Nanobody variants against an SMI1/KNR4 family protein

The starting nanobody has no reliably modelled position on its target, an SMI1/KNR4 family protein from Bacillota. All structures and outcomes here are computed predictions, untested by experiment.

Target sequence: MKVKELEQKLIEINVPKDIYSILKGGLPIEQYCITKDGYNWEVYYSERGSKSGLKIFDDEDMACEYFYNKVAKYAK

Starting nanobody: QLQLVESGGGLVQAGGSMRLSCAASGTISRLLIGWHRQAPGKQRELVAKIFRSRIYYDDSVKGRFTISRDNTKNTVYLQMNSLKVEDTAVYYCAADNPADLDEDYWGQGTQVTVSS

Co-folded model of the target and the binder:
């Protein structure tokens, strides 16, 4: 999947919107983040002012699939 | 490594109540943590989970089971009321640490047997 489809797919399975951040970057309080940095994609959990579990992908589909699979655990 | 140890299982008559405990070796306040169960010959299924202020119950237990936690004791509870024979299973405590994207943690399980 591509990032433009990602949030809609998370909404479809009822993942709470306050636990993830798409294409906003930075260090939000207690959120799973996916963002683009040049041609790389970062996936991390933002906590206590740092990026935890940071993974870097060079493929948008792989990054979005990884992010979706982790965040989907929080579906209602 | 986070360790989870379940306790409180046993034999109970249908219509009875039982409380399970899951003691964690570390802080649980930021975890996705909950209970799964596996009946003989069946796949393991989610029963209830808690993350921040959100609680989820499987439809088969809603209104009968209550999940809660005590962060000062690093313990999660499952209060099971109005027990049915179909609730017979091994109950597992499981946790996912948001900061550890690749790991899940599971206890050894505790047997719950509901007799008619």
């Amino acid at each position: 999947m591509k990032v433009k489809e990602l949030e809609q797919k998370l909404i479809e399975i009822n993942v709470p919107k306050d636990i993830y951040s798409i294409l906003k970057g930075g260090l939000p309080i207690e959120q799973y983040c996916i963002t683009k940095d040049g041609y790389n994609w970062e996936v991390y959990y933002s906590e206590r002012g740092s990026k935890s579990g940071l993974k870097i992908f060079d493929d948008e589909d792989m990054a979005c699939e990884y992010f979706y699979n982790k965040v989907a655990k929080y579906a209602k | 490594q986070l360790q989870l140890v379940e306790s409180g299982g046993g034999l109970v008559q249908a219509g009875g109540s039982m409380r399970l405990s899951c003691a964690a070796s570390g802080t649980i306040s930021r975890l996705l943590i909950g209970w799964h169960r596996q009946a003989p010959g069946k796949q393991r299924e989610l029963v209830a989970k808690i993350f921040r202020s959100r609680i989820y119950y499987d439809d088969s237990v809603k209104g009968r089971f209550t999940i809660s936690r005590d962060n000062t004791k690093n313990t999660v509870y499952l209060q099971m009321n109005s027990l049915k024979v179909e609730d017979t299973a091994v109950y597992y405590c499981a946790a996912d640490n948001p900061a550890d994207l690749d790991e899940d943690y599971w206890g050894q399980g505790t047997q719950v047997t509901v007799s008619s």

Numbering runs sequentially along each chain, not by an antibody scheme. Each round mutates the reference, meaning the best nanobody so far, and is compared with it.

1. The first mutation is aspartate 96 to valine in CDR3, with no dependable starting contacts to go on. Predicted affinity is far higher, and this becomes the reference. Val96 only grazes target Tyr32, Lys73 and Tyr74, so the benefit may come from removing a charge that is costly to bury.

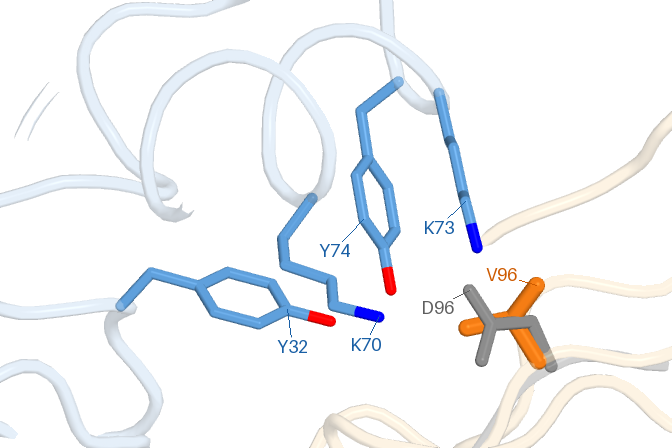
Aspartate 96 (gray) to valine (orange), with target Tyr32, Lys70, Lys73 and Tyr74 in blue. In every panel, a dashed line is a polar contact in that particular model; a bond that most other predictions lack is treated as absent in the text.

2. Arginine 52 to glycine changes a CDR2 residue that forms a salt bridge with target Asp18 and a hydrogen bond to the target's Glu30 backbone. Predicted affinity decreases sharply. Gly52 makes no lasting contact, and probably loosens the loop too.

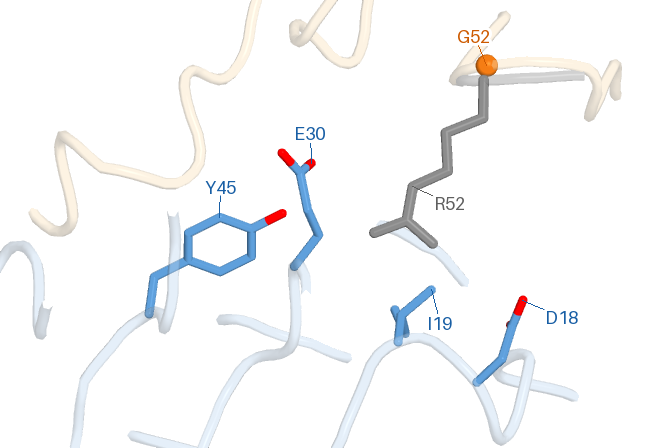
Arginine 52 to glycine, near target Asp18 and Glu30.

3. This round combines lysine 49 to glutamate, arginine 54 to valine and proline 98 to valine. Lys49 hydrogen-bonds to the target backbone at Lys73 and Ala75, Arg54 meets target Pro16 and Asp18, and Pro98 rests on target Tyr32 and Tyr45. Predicted affinity is much lower. No reliable pose emerges; glutamate's inability to donate hydrogen bonds to backbone carbonyls is one possible cause.

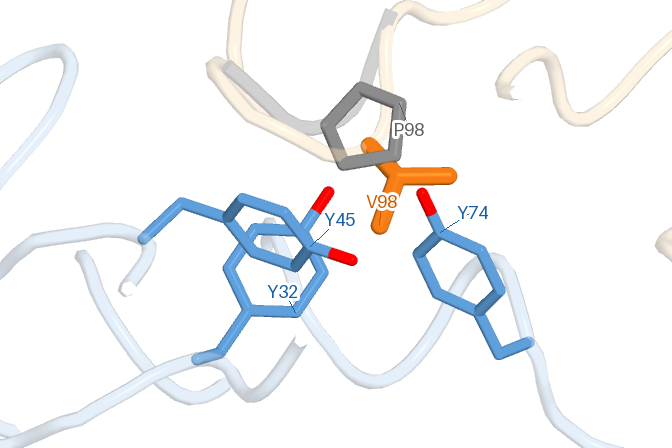
Proline 98 to valine, overlaid on the reference pose beside target Tyr32 and Tyr45.

4. Next come arginine 30 to asparagine, arginine 54 to tyrosine and alanine 99 to proline. Arg30 pairs with target Glu30 and Glu47, Arg54 pairs with target Asp18 but lies near the target's positive Lys76, and Ala99 skims the target around Tyr45. Predicted affinity increases, and all three carry forward. Asn30 hydrogen-bonds to target Glu30 and Tyr45, Tyr54 lies on target Pro16 and hydrogen-bonds to Asp18, and Pro99 sits against target Tyr45 and Glu47. Nanobody Arg52 loses its salt bridge. Less repulsion and closer packing may explain the gain, though no mutation is isolated.

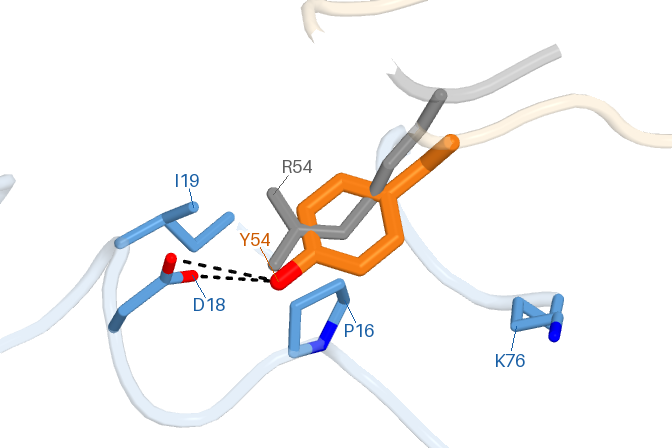
Arginine 54 to tyrosine, near target Pro16, Asp18 and Lys76.

5. Leucine 101 to phenylalanine alters a CDR3 side chain lying against target Tyr44 and Tyr66. Predicted affinity is lower. The ring reaches further, including to target Val43 and Tyr45, but nanobody Asp102 loses its hydrogen bond to target Tyr66. The added bulk may displace that neighbor.

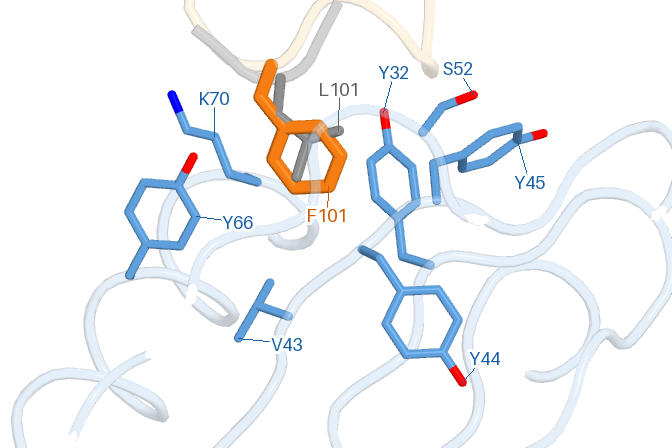
Leucine 101 to phenylalanine, among target Tyr32, Tyr44, Tyr66 and Lys70.

6. Lysine 49 to phenylalanine is paired with tyrosine 56 to tryptophan. Lys49 bonds to the target backbone, while Tyr56 leans on target Lys76. Predicted affinity decreases greatly. The nanobody cannot be placed reliably, perhaps because phenylalanine cannot replace lysine's hydrogen bonds, although the tryptophan may contribute.

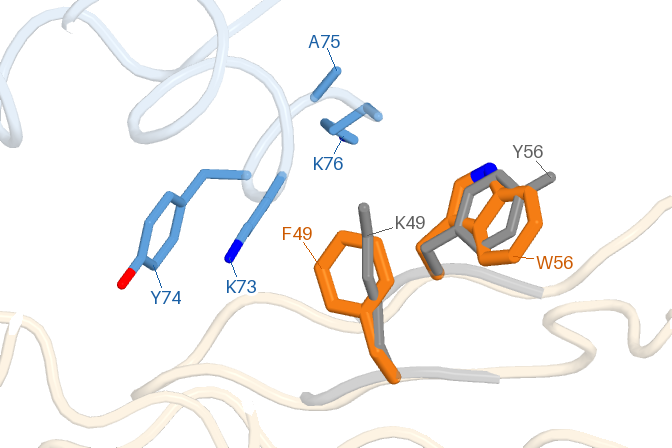
Lysine 49 to phenylalanine and tyrosine 56 to tryptophan, overlaid on the reference pose by target Lys73 through Lys76.

7. Phenylalanine 51 to valine and proline 99 to histidine change residues that touch target Tyr74 and target Tyr45 and Glu47, respectively. The pair has far lower predicted affinity. Val51 still reaches Tyr74, and His99 hydrogen-bonds to Glu47 but leaves Tyr45. Nanobody Asn30 and Asp102 lose hydrogen bonds, which Arg52's regained salt bridge apparently cannot offset.

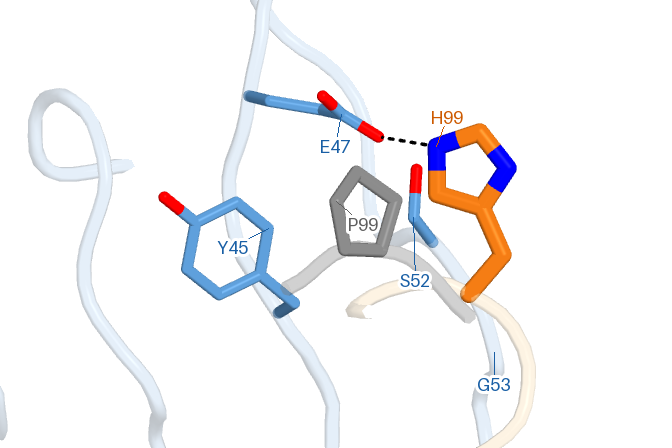
Proline 99 to histidine, near target Tyr45, Glu47 and Ser52.

8. Tyrosine 54 to leucine replaces the ring that lies on target Pro16 and hydrogen-bonds to target Asp18. Predicted affinity decreases steeply. Leu54 touches target Pro16 and Lys76 but has no hydroxyl for Asp18. Nanobody Tyr56 loses its packing and Arg52 trades its backbone bond for a salt bridge, suggesting that CDR2 shifts.

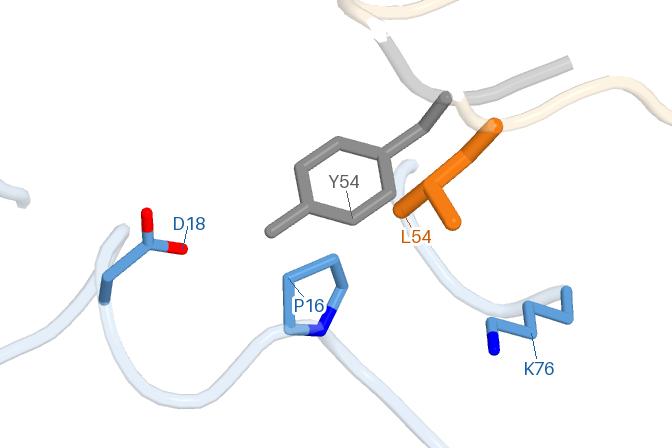
Tyrosine 54 to leucine, beside target Pro16, Asp18 and Lys76.

9. Aspartate 104 to tryptophan changes the CDR3 partner in a salt bridge with target Lys73. Predicted affinity is much lower. Trp104 lies against that lysine, while nanobody Leu101 and Asp102 lose contacts with target Tyr66 and, for Leu101, Lys70. The charge pair probably helps position this whole stretch.

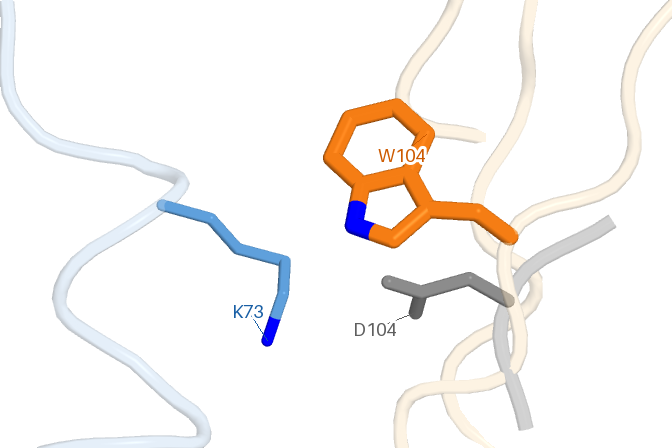
Aspartate 104 to tryptophan, beside target Lys73.

10. Here the mutations are isoleucine 33 to valine, valine 96 to aspartate and proline 99 to alanine. Ile33 has no lasting contact, Val96 only light ones, and Pro99 meets target Tyr45 and Glu47. A large decrease in predicted affinity follows. Asp96 bonds to target Tyr32, Tyr74, Lys70 and Lys73, which looks favorable, but Ala99 loses proline's packing. That loss and the cost of stripping water from aspartate may outweigh the new bonds.

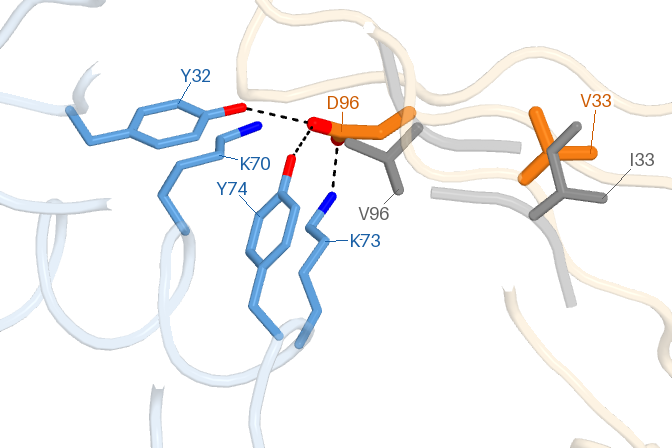
Valine 96 to aspartate and isoleucine 33 to valine, with target Tyr32, Lys70, Lys73 and Tyr74.

11. Proline 99 to leucine changes only the residue against target Tyr45 and Glu47. Predicted affinity is far lower. Leu99 keeps both partners, although nanobody Asn30 loses a hydrogen bond. The contacts explain little here, and proline's rigid backbone may be what matters.

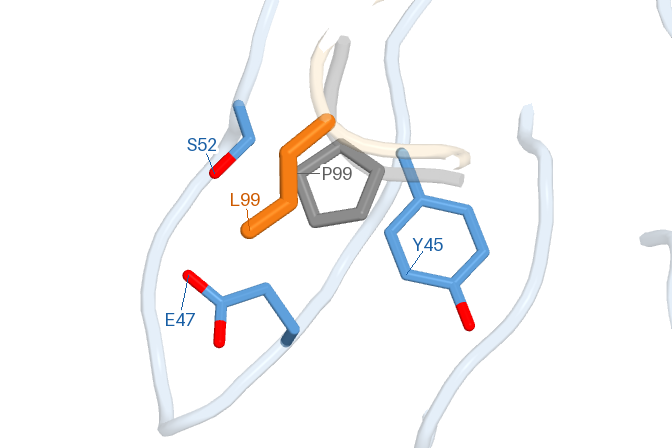
Proline 99 to leucine, beside target Tyr45 and Glu47.

12. Arginine 52 to isoleucine joins valine 96 to glutamate and proline 98 to leucine. Arg52 bonds to the target's Glu30 backbone, Val96 brushes the surface, and Pro98 rests on target Tyr32 and Tyr45. Predicted affinity decreases sharply. With no dependable pose, the loss cannot be assigned, though round 2 makes Arg52 a suspect.

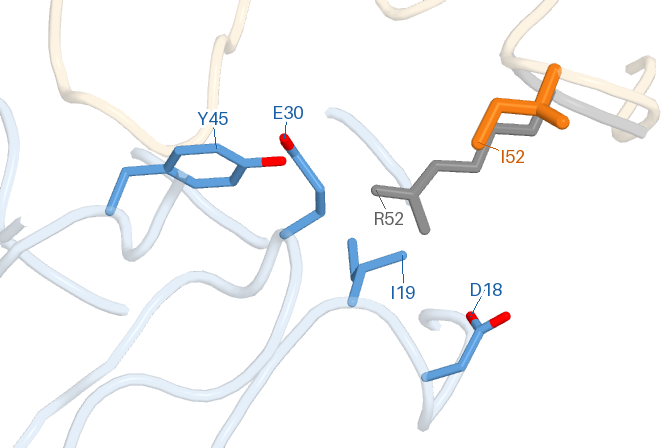
Arginine 52 to isoleucine, overlaid on the reference pose near target Asp18 and Glu30.

13. Tyrosine 54 to methionine puts a flexible chain where the ring meets target Pro16 and Asp18. The variant's predicted affinity is much lower. Met54 touches only target Lys76, so losing both ring packing and the hydrogen bond is the likely cause.

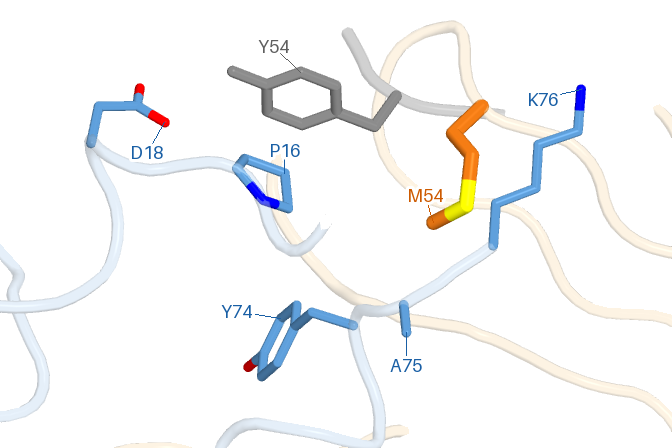
Tyrosine 54 to methionine, near target Pro16, Asp18 and Lys76.

14. Tyrosine 54 to tryptophan brings a larger ring to the same contacts, target Pro16 and Asp18. Predicted affinity decreases. Trp54 lies against target Pro16, Tyr74 and Lys76 without bonding to Asp18. The loss is smaller than with leucine or methionine, suggesting that an aromatic ring does part of tyrosine's job.

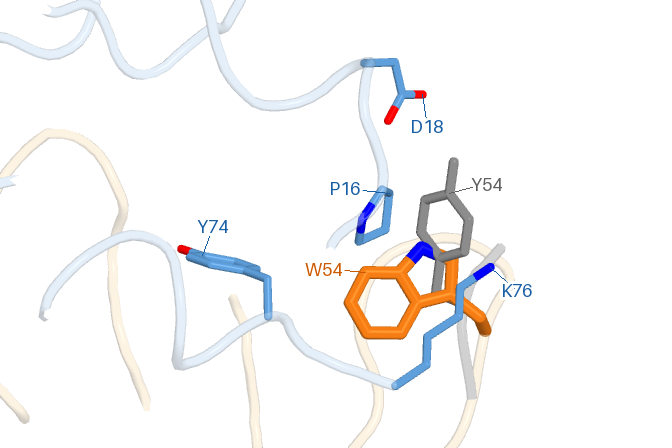
Tyrosine 54 to tryptophan, among target Pro16, Asp18, Tyr74 and Lys76.

15. In CDR1, asparagine 30 to arginine accompanies isoleucine 33 to valine. Asn30 hydrogen-bonds to target Glu30 and Tyr45, while Ile33 has no stable partner. Predicted affinity is higher, making this the reference. Arg30 forms salt bridges with target Glu30 and Glu47, and nanobody Arg52 regains its bridge to target Asp18. Val33 also lacks a partner, so charge pairing is the likelier explanation.

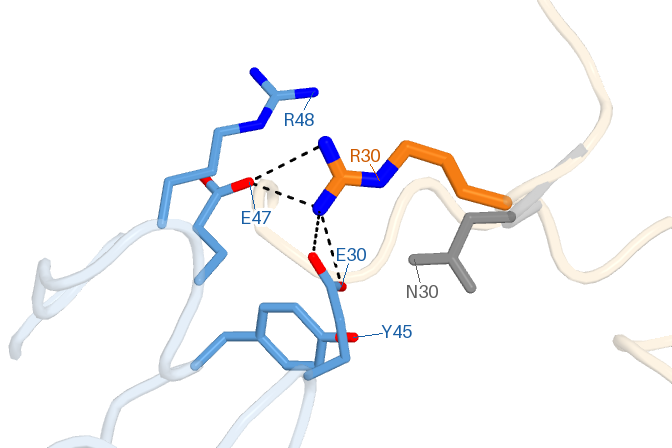
Asparagine 30 to arginine, near target Glu30, Glu47 and Arg48.

16. Phenylalanine 51 to alanine comes with tyrosine 56 to glutamine. Phe51 sits against target Ile19 and Tyr74, and Tyr56 against target Lys76. Predicted affinity decreases greatly. Gln56 keeps its contact, but Ala51 has none, and nanobody Arg52 and Tyr54 lose their bonds to target Asp18. The rings may help hold CDR2 in place.

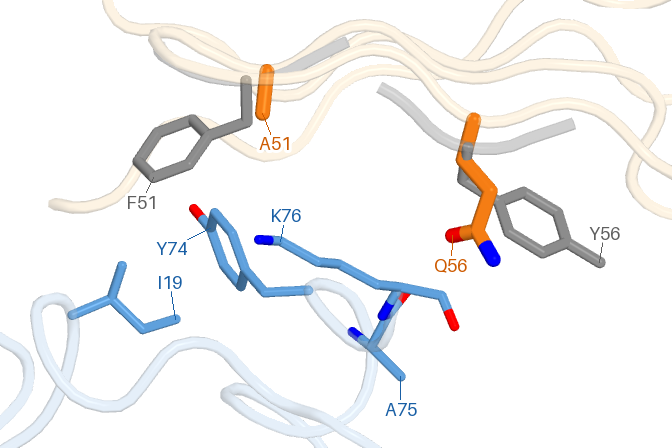
Phenylalanine 51 to alanine and tyrosine 56 to glutamine, with target Ile19, Tyr74 and Lys76.

17. The mutations are lysine 49 to tyrosine and proline 98 to tryptophan. Lys49 bonds to the backbone of target Lys73 and Ala75, and Pro98 fits against target Tyr32 and Tyr45. Predicted affinity is far lower. No trustworthy pose remains, and either large ring could plausibly crowd the interface.

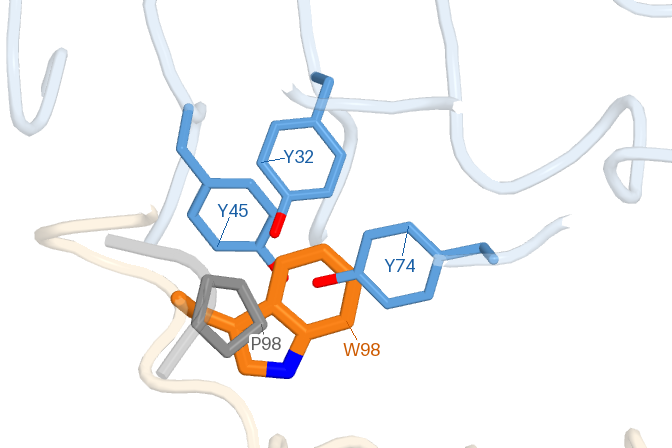
Proline 98 to tryptophan, overlaid on the reference pose by target Tyr32, Tyr45 and Tyr74.

18. Arginine 30 to asparagine, now alone, changes the partner of target Glu30 and Glu47, close to target Arg48. Predicted affinity decreases. Asn30 keeps just a hydrogen bond to Glu30, and nanobody Arg52 loses its salt bridge. Attraction to the glutamates seems to outweigh repulsion from Arg48, so round 4 probably gained through its other mutations.

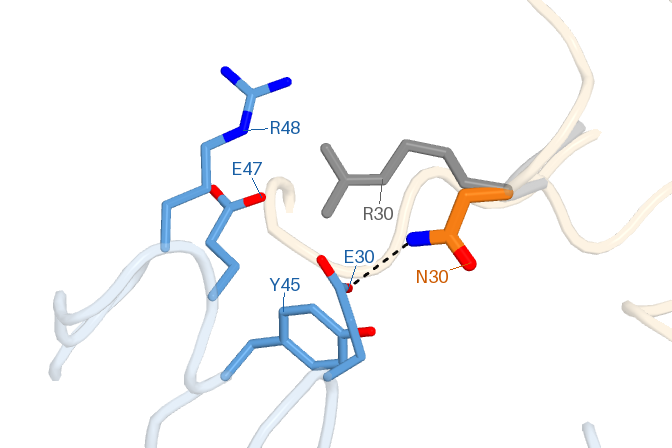
Arginine 30 to asparagine, beside target Glu30, Glu47 and Arg48.

19. Tyrosine 54 to aspartate is combined with proline 98 to valine. Tyr54 touches target Pro16, Asp18 and Lys76, and Pro98 touches target Tyr32 and Tyr45. Predicted affinity is much lower. Asp54 forms a salt bridge with Lys76 but leaves its other partners, and Val98 keeps only Tyr45. Repulsion from target Asp18 and a looser CDR3 may both contribute.

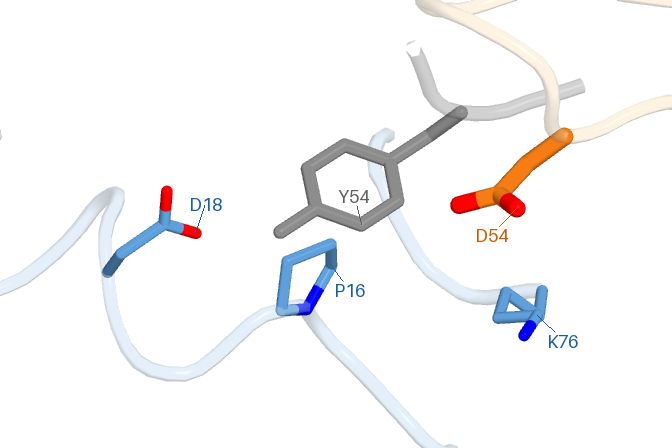
Tyrosine 54 to aspartate, near target Pro16, Asp18 and Lys76.

The best design overall comes from round 15, with far higher predicted affinity than the start. Its net changes are isoleucine 33 to valine, arginine 54 to tyrosine, aspartate 96 to valine and alanine 99 to proline.

Final nanobody: QLQLVESGGGLVQAGGSMRLSCAASGTISRLLVGWHRQAPGKQRELVAKIFRSYIYYDDSVKGRFTISRDNTKNTVYLQMNSLKVEDTAVYYCAAVNPPDLDEDYWGQGTQVTVSS

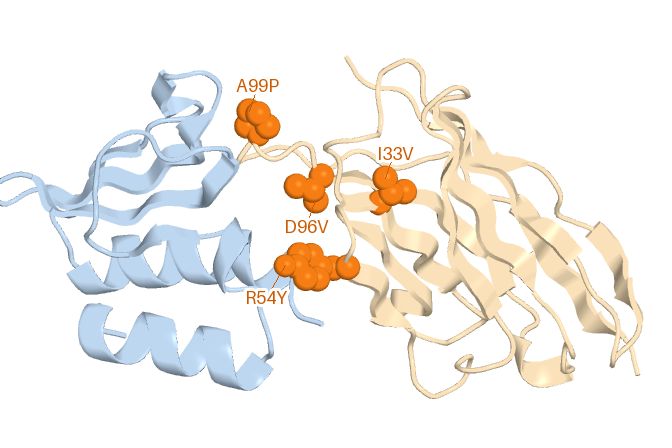
The final complex, with the target pale blue, the nanobody pale orange and side chains that differ from the start as orange spheres.

The predictions favor a binder that matches this target's charges while fitting compactly against its tyrosines. Arginines at 30 and 52 serve the target's acidic Glu30, Glu47 and Asp18, while aspartates at 102 and 104 pair with target Lys70 and Lys73. Lysine at 49 donates hydrogen bonds to the target backbone, although it is only ever mutated alongside other residues.

In CDR2, the predictions favor aromatic side chains: Phe51 against target Ile19 and Tyr74, Tyr56 against target Lys76, and Tyr54, which supplies both a ring and a hydroxyl for target Asp18. In CDR3, they favor uncharged valine at 96, prolines at 98 and 99, and leucine at 101. They disfavor acidic residues at 96, larger side chains at 99 or 101, and trading the salt bridge at 104 for packing. As Phe101 shows, touching more of the target does not by itself raise predicted affinity.